Mutating an antibody against a bacterial AF1514 family protein

The surface covered by this antibody Fv consisted mostly of one long target loop, rich in cysteine and glycine, with neighboring strands and part of a helix. All structures and outcomes described here are a structural model's predictions, plausible but untested by experiment.

Target sequence: MQNILVSITGTELDFDSARGMAFSLAEKGNKDTSLVAWHDGIKQKHSPCCVRCELGGRPGWEVYGENHQGRLMIIFNDRQYVFIHT

Starting antibody: VH: QVQLVQSGAEVKKPGASVKVSCKASGYTFTSRNMHWVRQAPGQGLEWMGETNPKTGETTYNEKFKGKATMTRDTSTSTAYMELSSLRSEDTAVYYCTIFTNEDDPKDYWGQGTLVTVSS VL: DIVMTQTPLSLSVTPGQPASISCRSSQSVQDIDGENFLEWYLQKPGQSPKLLIYKASERASGVPDRFSGSGSGTGFTLKISRVEAEDVGVYYCFQGFESPLTFGGGTKLEIK

Backbone model:
């Protein structure tokens, strides 16, 4: 799974904007891209939880994404938002 | 064999705090997140949050931010949940629990800790 | 937050008769691969909850085959083909798809 790091400064980044940027980036390599997993570090929410796929202290959503067709992990502002796409 | 053993029942006055412990054995403590679930008398189950015992990172249900503080001590394989500024509606049984492998799932629950808040 | 709505709130069942409990989620709990992050738990009187069903339809180890789960997306059903005295307690559905993790309000099963 390839990591893309995005640093955004000068404006306040929200979840919906980050999600849209992640989709645009992922679409370049796969026009049929789908969001597999996400993490919102501000609201402390994520999907899927996959509480049974947690491994060695790694979050379940991250492990899930690696094991369920995750191609790109797009990381905004030091894990403020994370999106895993096909 | 996996066990989660919780600290005993507590009776507290409003405004106090309480720290519930959950001692884990029979598995690698840092391999699974510790979850906390509450159950008010005669009520249903409510997920409070989870702690990654390897890093100490915690994800709270927003409802309990500021009320609950979840920590752990890896040297004793013990998770903790502290409730602050106790009110009568905090009276509940508090469970710790872990989830296992998605291929043959089993969950292990502590026995529950009754916290009673009365004036 | 995904709201889990259970019906009925309670059941009173003659031993040997079937029982059916419904759970509906406010959003889909099905992932891209079609897996449903839906579980069923039984809490017997005075006990901690115990897992019955995971992935909407898979029985946990040691759970009798009279328990079955079905459904997908937003609508799920737990069925007990023949209720026994040991089945008394409160049944909860649970979604593990989106944080915060949420339970249904519970369905109390009693024998009459």
């Amino acid at each position: 799974m390839q990591n893309i790091l995005v640093s955004i400064t000068g404006t306040e980044l929200d979840f919906d904007s980050a999600r849209g940027m992640a989709f645009s980036l992922a679409e370049k390599g796969n026009k049929d891209t789908s969001l597999v997993a996400w993490h919102d570090g501000i609201k402390q929410k994520h999907s899927p939880c996959c509480v049974r796929c947690e491994l060695g202290g790694r979050p379940g959503w991250e492990v899930y994404g690696e094991n369920h067709q995750g191609r790109l992990m797009i990381i905004f502002n030091d894990r403020q938002y994370v999106f895993i796409h096909t | 064999q996996v066990q989660l053993v919780q600290s005993g029942a507590e009776v507290k006055k409003p405004g106090a705090s309480v720290k519930v412990s959950c001692k884990a054995s029979g598995y690698t403590f840092t391999s699974r997140n510790m979850h906390w679930v509450r159950q008010a008398p005669g009520q249903g189950l409510e997920w409070m949050g989870e702690t990654n015992p390897k890093t100490g990172e915690t994800t709270y249900n927003e409802k309990f931010k500021g009320k609950a503080t979840m920590t752990r001590d890896t040297s004793t394989s013990t998770a903790y949940m502290e409730l602050s500024s106790l009110r009568s509606e905090d009276t509940a049984v508090y469970y710790c629990t872990i989830f296992t492998n998605e291929d043959d799932p089993k969950d292990y629950w502590g026995q529950g800790t009754l916290v009673t808040v009365s004036s | 937050d995904i709201v889990m709505t259970q019906t009925p709130l309670s059941l009173s069942v003659t031993p040997g008769q079937p029982a059916s409990i419904s759970c509906r989620s406010s959003q889909s709990v099905q992932d891209i691969d079609g897996e449903n992050f839906l579980e069923w738990y039984l809490q017997k009187p005075g006990q901690s909850p115990k897992l019955l069903i995971y992935k909407a339809s898979e029985r946990a180890s040691g759970v009798p085959d009279r328990f079955s789960g079905s459904g997908s997306g937003t609508g799920f059903t737990l069925k007990i083909s023949r209720v026994e005295a040991e089945d008394v307690g409160v049944y909860y559905c649970f979604q593990g798809f989106e944080s915060p993790l949420t339970f249904g309000g519970g369905t109390k099963l009693e024998i009459k």

Antibody residues are marked HC (heavy chain) or LC (light chain) and numbered sequentially along each chain; unmarked residues belong to the target. Each variant was built from and compared with the template, the best design up to that point.

1. LC Gly96Arg and LC Glu98Lys were made together in CDR-L3, where the glycine formed a backbone hydrogen bond with Cys49 and the glutamate lay against Trp38. The predicted consequence was greatly weakened binding. The variant could not be placed reliably on the target. Added positive charge near Lys45 and Arg52 may have been responsible, though neither mutation could be singled out.

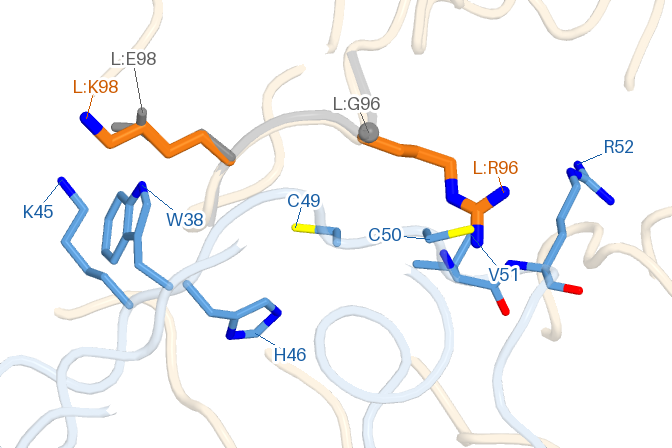
LC Gly96Arg and LC Glu98Lys are overlaid on the template's pose near Trp38, Lys45, Cys49 and Arg52, with old side chains gray, new ones orange and target residues blue. Only one of the repeated predictions is pictured each time, with dashes for its possible hydrogen bonds; the text follows the consensus of the predictions, so the two can differ.

2. HC Asp107Tyr replaced a CDR-H3 residue that grazed Arg52, while LC Gly96Phe replaced the glycine bonded to Cys49. The modelled grip neither tightened nor loosened. The tyrosine lay against Arg52 and hydrogen-bonded to it; the phenylalanine kept the backbone bond and touched Cys49 and Val51. LC position 96 apparently had room for bulk, but the extra contacts brought no net gain.

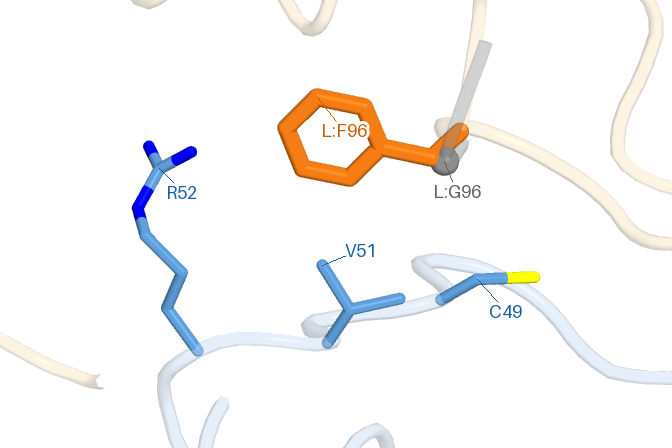
LC Gly96Phe is shown with Cys49, Val51 and Arg52.

3. HC Lys54Tyr changed a CDR-H2 lysine that touched Gly57 and hydrogen-bonded to the Gly56 backbone. Set against the template, the variant's predicted binding was superior, and it became the new template. The tyrosine gave up the hydrogen bond but stayed on Gly57. Glycines leave their backbone exposed, which probably suited a flat ring better than a flexible, charged chain.

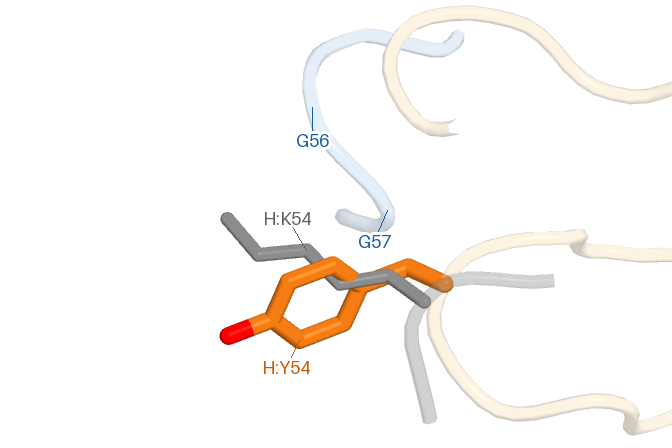
HC Lys54Tyr is shown with Gly56 and Gly57.

4. HC Asn52Arg replaced another CDR-H2 residue resting on Gly57. Compared with the template, it was predicted to reduce affinity. The arginine met Pro59 instead, and LC Asp33 lost a hydrogen bond to Gln69. The longer side chain may have fitted this turn poorly.

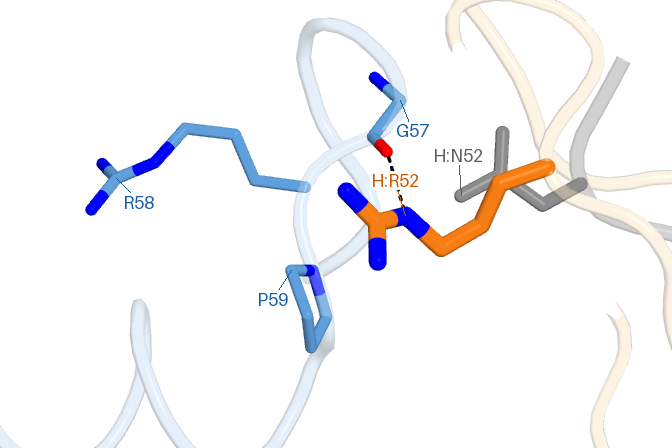
HC Asn52Arg is shown with Gly57, Arg58 and Pro59.

5. LC Asp31Lys reversed a charge in CDR-L1, where the aspartate touched and hydrogen-bonded to Tyr64. The computed consequence was weaker binding. The lysine turned to Ser47 and Pro48, LC Asp33 switched from Gln69 to Tyr64, and HC Phe99 and HC Pro105 lost contact with Arg52. A short hydrogen-bond acceptor seemed better matched to the hydroxyl of Tyr64.

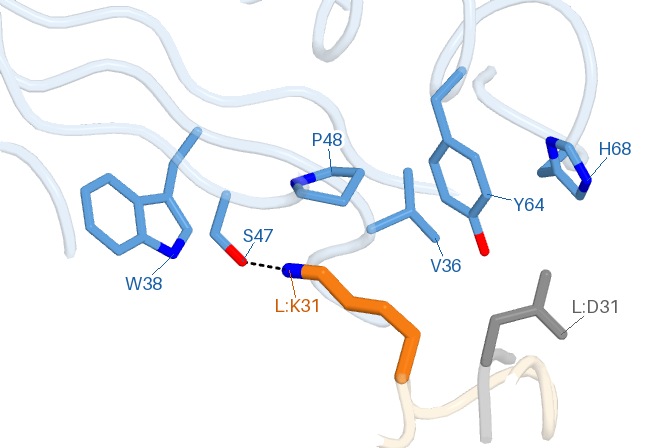
LC Asp31Lys is shown with Ser47, Pro48 and Tyr64.

6. HC Asn101Val altered a CDR-H3 residue that only brushed Arg52. The predicted grip loosened. The valine made equally little contact, but HC Phe99 and HC Pro105 left Arg52, and the positively charged LC Lys55 drew near it. The effect was probably indirect, perhaps because a branched side chain reshaped the loop.

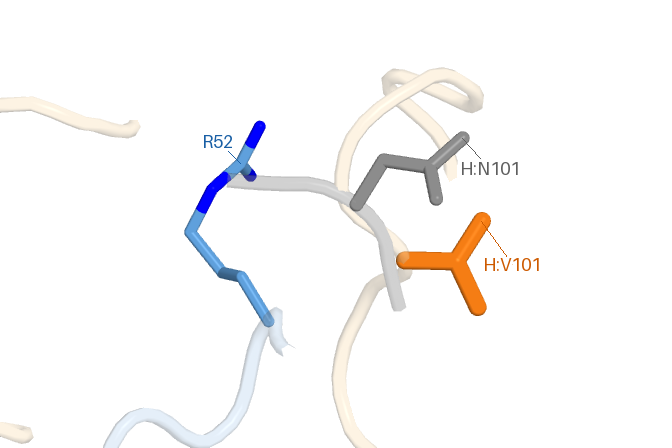
HC Asn101Val is shown beside Arg52, with the template overlaid on the variant's pose.

7. HC Glu102Leu replaced a CDR-H3 glutamate lying against Arg52. Measured against the template in the model, binding was inferior. The leucine touched both Arg52 and Cys53, yet HC Phe99 and HC Pro105 again lost their hold on the arginine. Nonpolar contact may have been a poor exchange for negative charge beside Arg52.

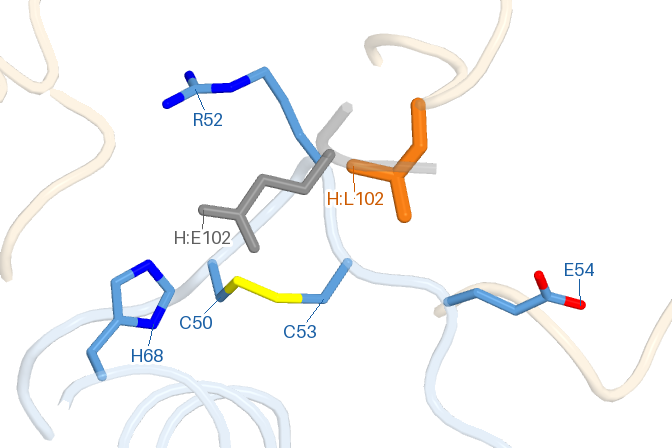
HC Glu102Leu is shown with Arg52, Cys53 and Glu54.

8. HC Asn52Leu put a nonpolar residue of similar size in place of the asparagine on Gly57. It was predicted to reduce affinity sharply. The leucine settled against Arg58 and Pro59, and HC Tyr54 came off Gly57. Together with the arginine result, this suggested that the turn needed something both compact and polar here.

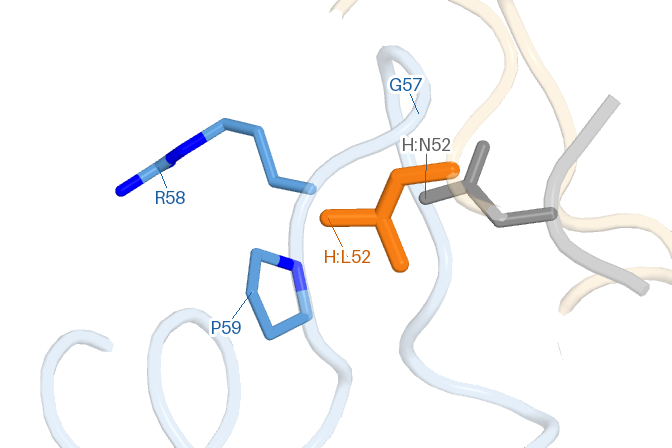
HC Asn52Leu is shown with Gly57, Arg58 and Pro59.

9. HC Pro105Lys replaced a CDR-H3 proline resting on Arg52, and LC Glu35Gln a CDR-L1 residue with no consistent target contact. The predicted consequence was weakened binding. Neither new residue engaged the target steadily, and HC Phe99 lost Arg52. Trading a rigid proline for a positive charge near the arginine was a plausible cause, but the mutations were not tested separately.

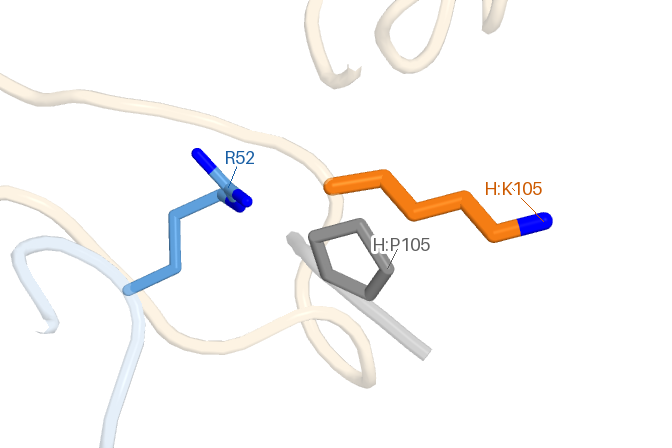
HC Pro105Lys is shown with Arg52.

10. HC Thr30Ala and HC Thr100Val changed a CDR-H1 threonine with no lasting contact and a CDR-H3 threonine at the fringe of Arg52. The modelled grip slackened. The alanine skimmed Gly56 and Gly57, and the valine pressed against Arg52. That arginine gained a salt bridge to HC Glu102 but lost one to LC Glu39, along with its contacts to HC Phe99 and HC Pro105. The original arrangement seemed preferable, though either mutation could have disturbed it.

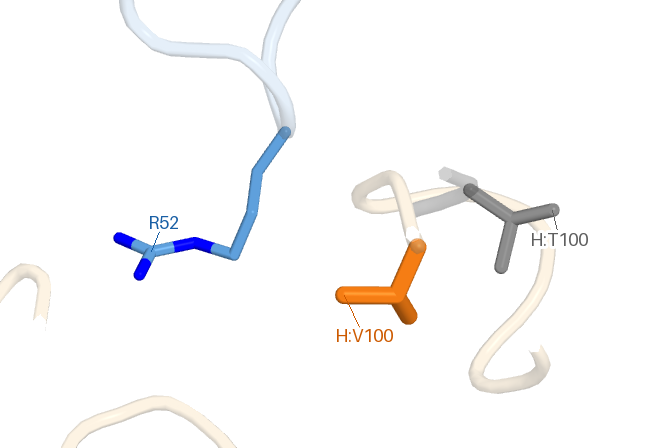
HC Thr100Val is shown with Arg52.

11. HC Asn33Tyr replaced a CDR-H1 residue that had no stable contact in the template, and LC Leu101Ile a CDR-L3 residue touching Cys49 and Val51. Predicted binding was superior to the template's, and both mutations were carried forward. The tyrosine reached Leu55 and hydrogen-bonded to the Gly60 backbone, while the isoleucine kept Cys49. A ring with a polar tip plausibly filled unused space, but the credit belonged to the pair.

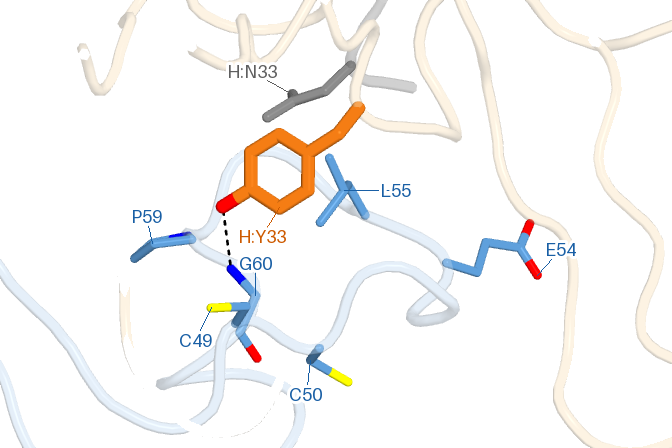
HC Asn33Tyr is shown with Glu54, Leu55, Pro59 and Gly60.

12. LC Phe37Pro removed a CDR-L1 ring that lay against Pro48 and Tyr64. It was predicted to preserve affinity, and the template stayed unchanged. The proline made no regular contact, but LC Ile32 met Tyr64 and LC Asp33 engaged His68. These neighbors may have made up for the missing ring.

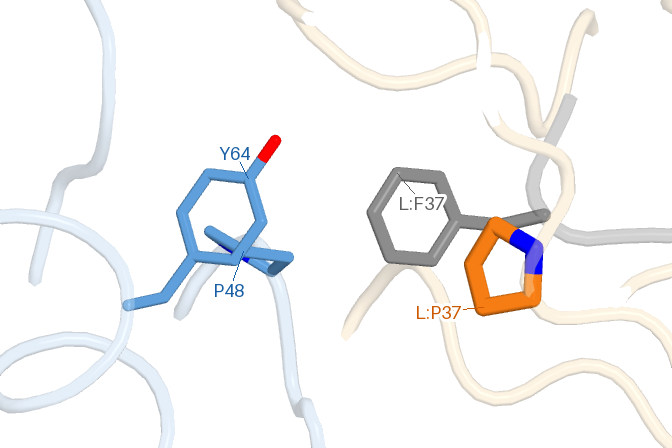
LC Phe37Pro is shown with Pro48 and Tyr64.

13. LC Glu98Gln neutralized the glutamate that touched Trp38 and, in this template, formed a salt bridge with Lys45. The computed consequence was preserved binding, so the glutamate stayed. The glutamine kept Trp38 without the salt bridge. That charge pair therefore seemed dispensable, although removing a charge is milder than reversing it, as variant 1 had done.

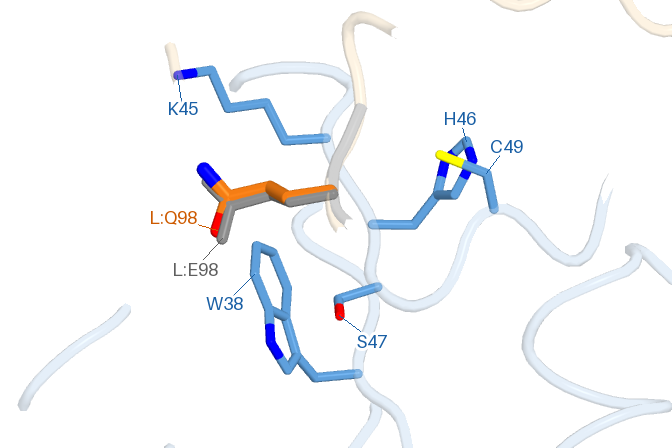
LC Glu98Gln is shown with Trp38, Lys45 and His46.

14. HC Tyr54Lys restored the original lysine in place of the ring on Gly57. The predicted grip loosened greatly. The lysine still touched Gly57, but HC Arg32 lost Glu54 and HC Phe99 lost Arg52. In agreement with variant 3, the ring seemed to help seat the heavy chain on the target loop.

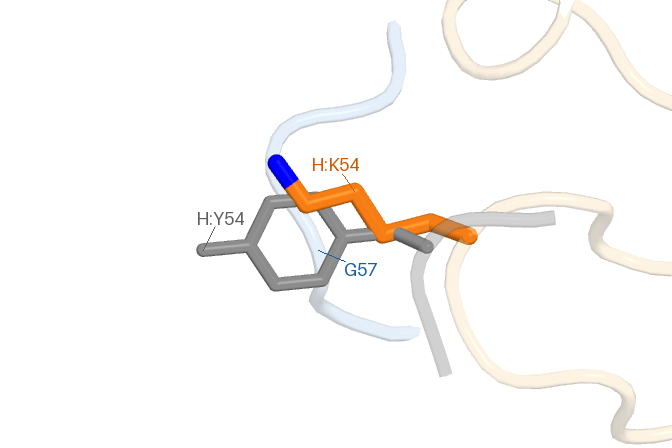
HC Tyr54Lys is shown with Gly57.

15. HC Asn52Ser shortened the asparagine, which by now rested against Leu55. Set against the template, predicted binding was far inferior. The serine only grazed Cys53, HC Ser31 lost its backbone bond to Leu55, and HC Arg32 and HC Phe99 also lost contacts. Being small and polar was apparently insufficient: across all three replacements, asparagine's particular reach and amide group seemed to matter.

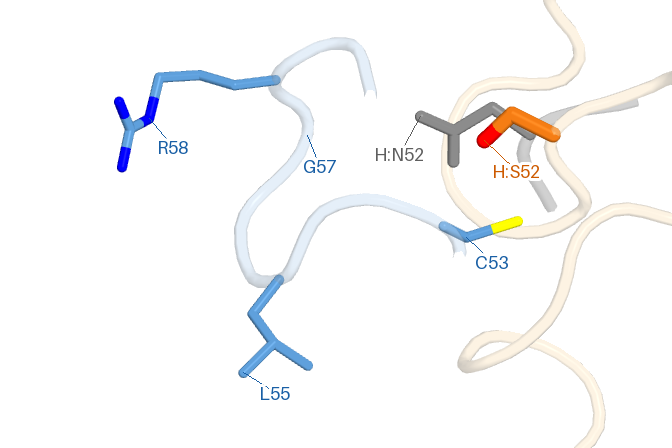
HC Asn52Ser is shown with Cys53, Leu55, Gly57 and Arg58.

16. LC Asp33Phe replaced a CDR-L1 aspartate hydrogen-bonded to Gln69. Compared with the template, it was predicted to enhance affinity, and it was kept. The phenylalanine spread over Val36, His68 and Gln69, while HC Asn52 and HC Tyr54 gained contacts with Gly56. Covering this partly nonpolar patch was probably worth more than the lost hydrogen bond.

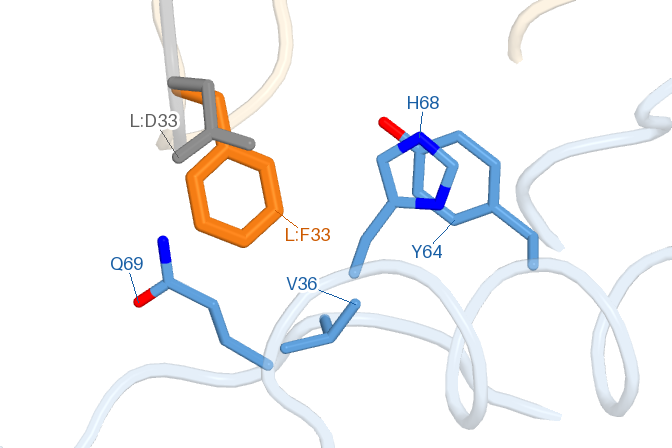
LC Asp33Phe is shown with Val36, Tyr64, His68 and Gln69.

Variant 16 was the best design overall, carrying HC Asn33Tyr, HC Lys54Tyr, LC Asp33Phe and LC Leu101Ile. Its interface was modelled with confidence, and its predicted binding was far better than the starting antibody's.

Final antibody: VH: QVQLVQSGAEVKKPGASVKVSCKASGYTFTSRYMHWVRQAPGQGLEWMGETNPYTGETTYNEKFKGKATMTRDTSTSTAYMELSSLRSEDTAVYYCTIFTNEDDPKDYWGQGTLVTVSS VL: DIVMTQTPLSLSVTPGQPASISCRSSQSVQDIFGENFLEWYLQKPGQSPKLLIYKASERASGVPDRFSGSGSGTGFTLKISRVEAEDVGVYYCFQGFESPITFGGGTKLEIK

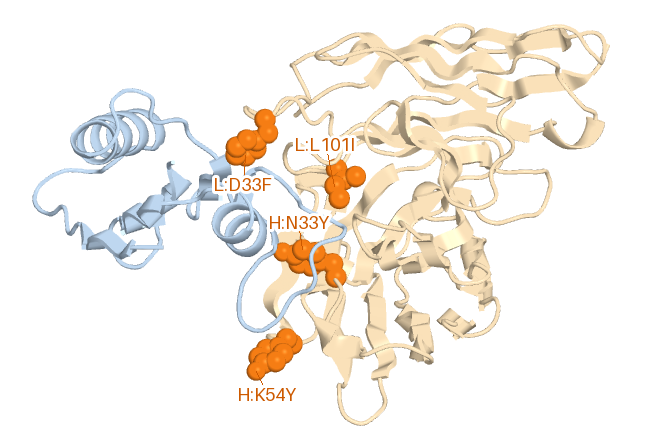
The final complex is shown with the target pale blue, the antibody pale orange and the side chains that differ from the start as orange spheres.

For this target, the predictions favored aromatic rings around the edges of the site: tyrosine at HC 54 over Gly56 and Gly57, phenylalanine at LC 33 over Val36, His68 and Gln69, and, tested only alongside LC Ile101, tyrosine at HC 33 against Leu55 and Gly60. They also favored asparagine at HC 52, beside Leu55 and Gly56, and aspartate at LC 31, facing Tyr64.

At the center, the preferred designs held Arg52 with HC Phe99, HC Pro105 and a salt bridge from LC Glu39, while CDR-L3 formed backbone hydrogen bonds with His46, Ser47 and Cys49. The ring at LC 37 and the negative charge at LC 98 appeared optional. The predictions argued against replacing HC Asn52 and against exchanging polar residues at HC 100 to 102 for aliphatic ones. They also argued against added positive charge, since every variant that introduced lysine or arginine was predicted to bind less well.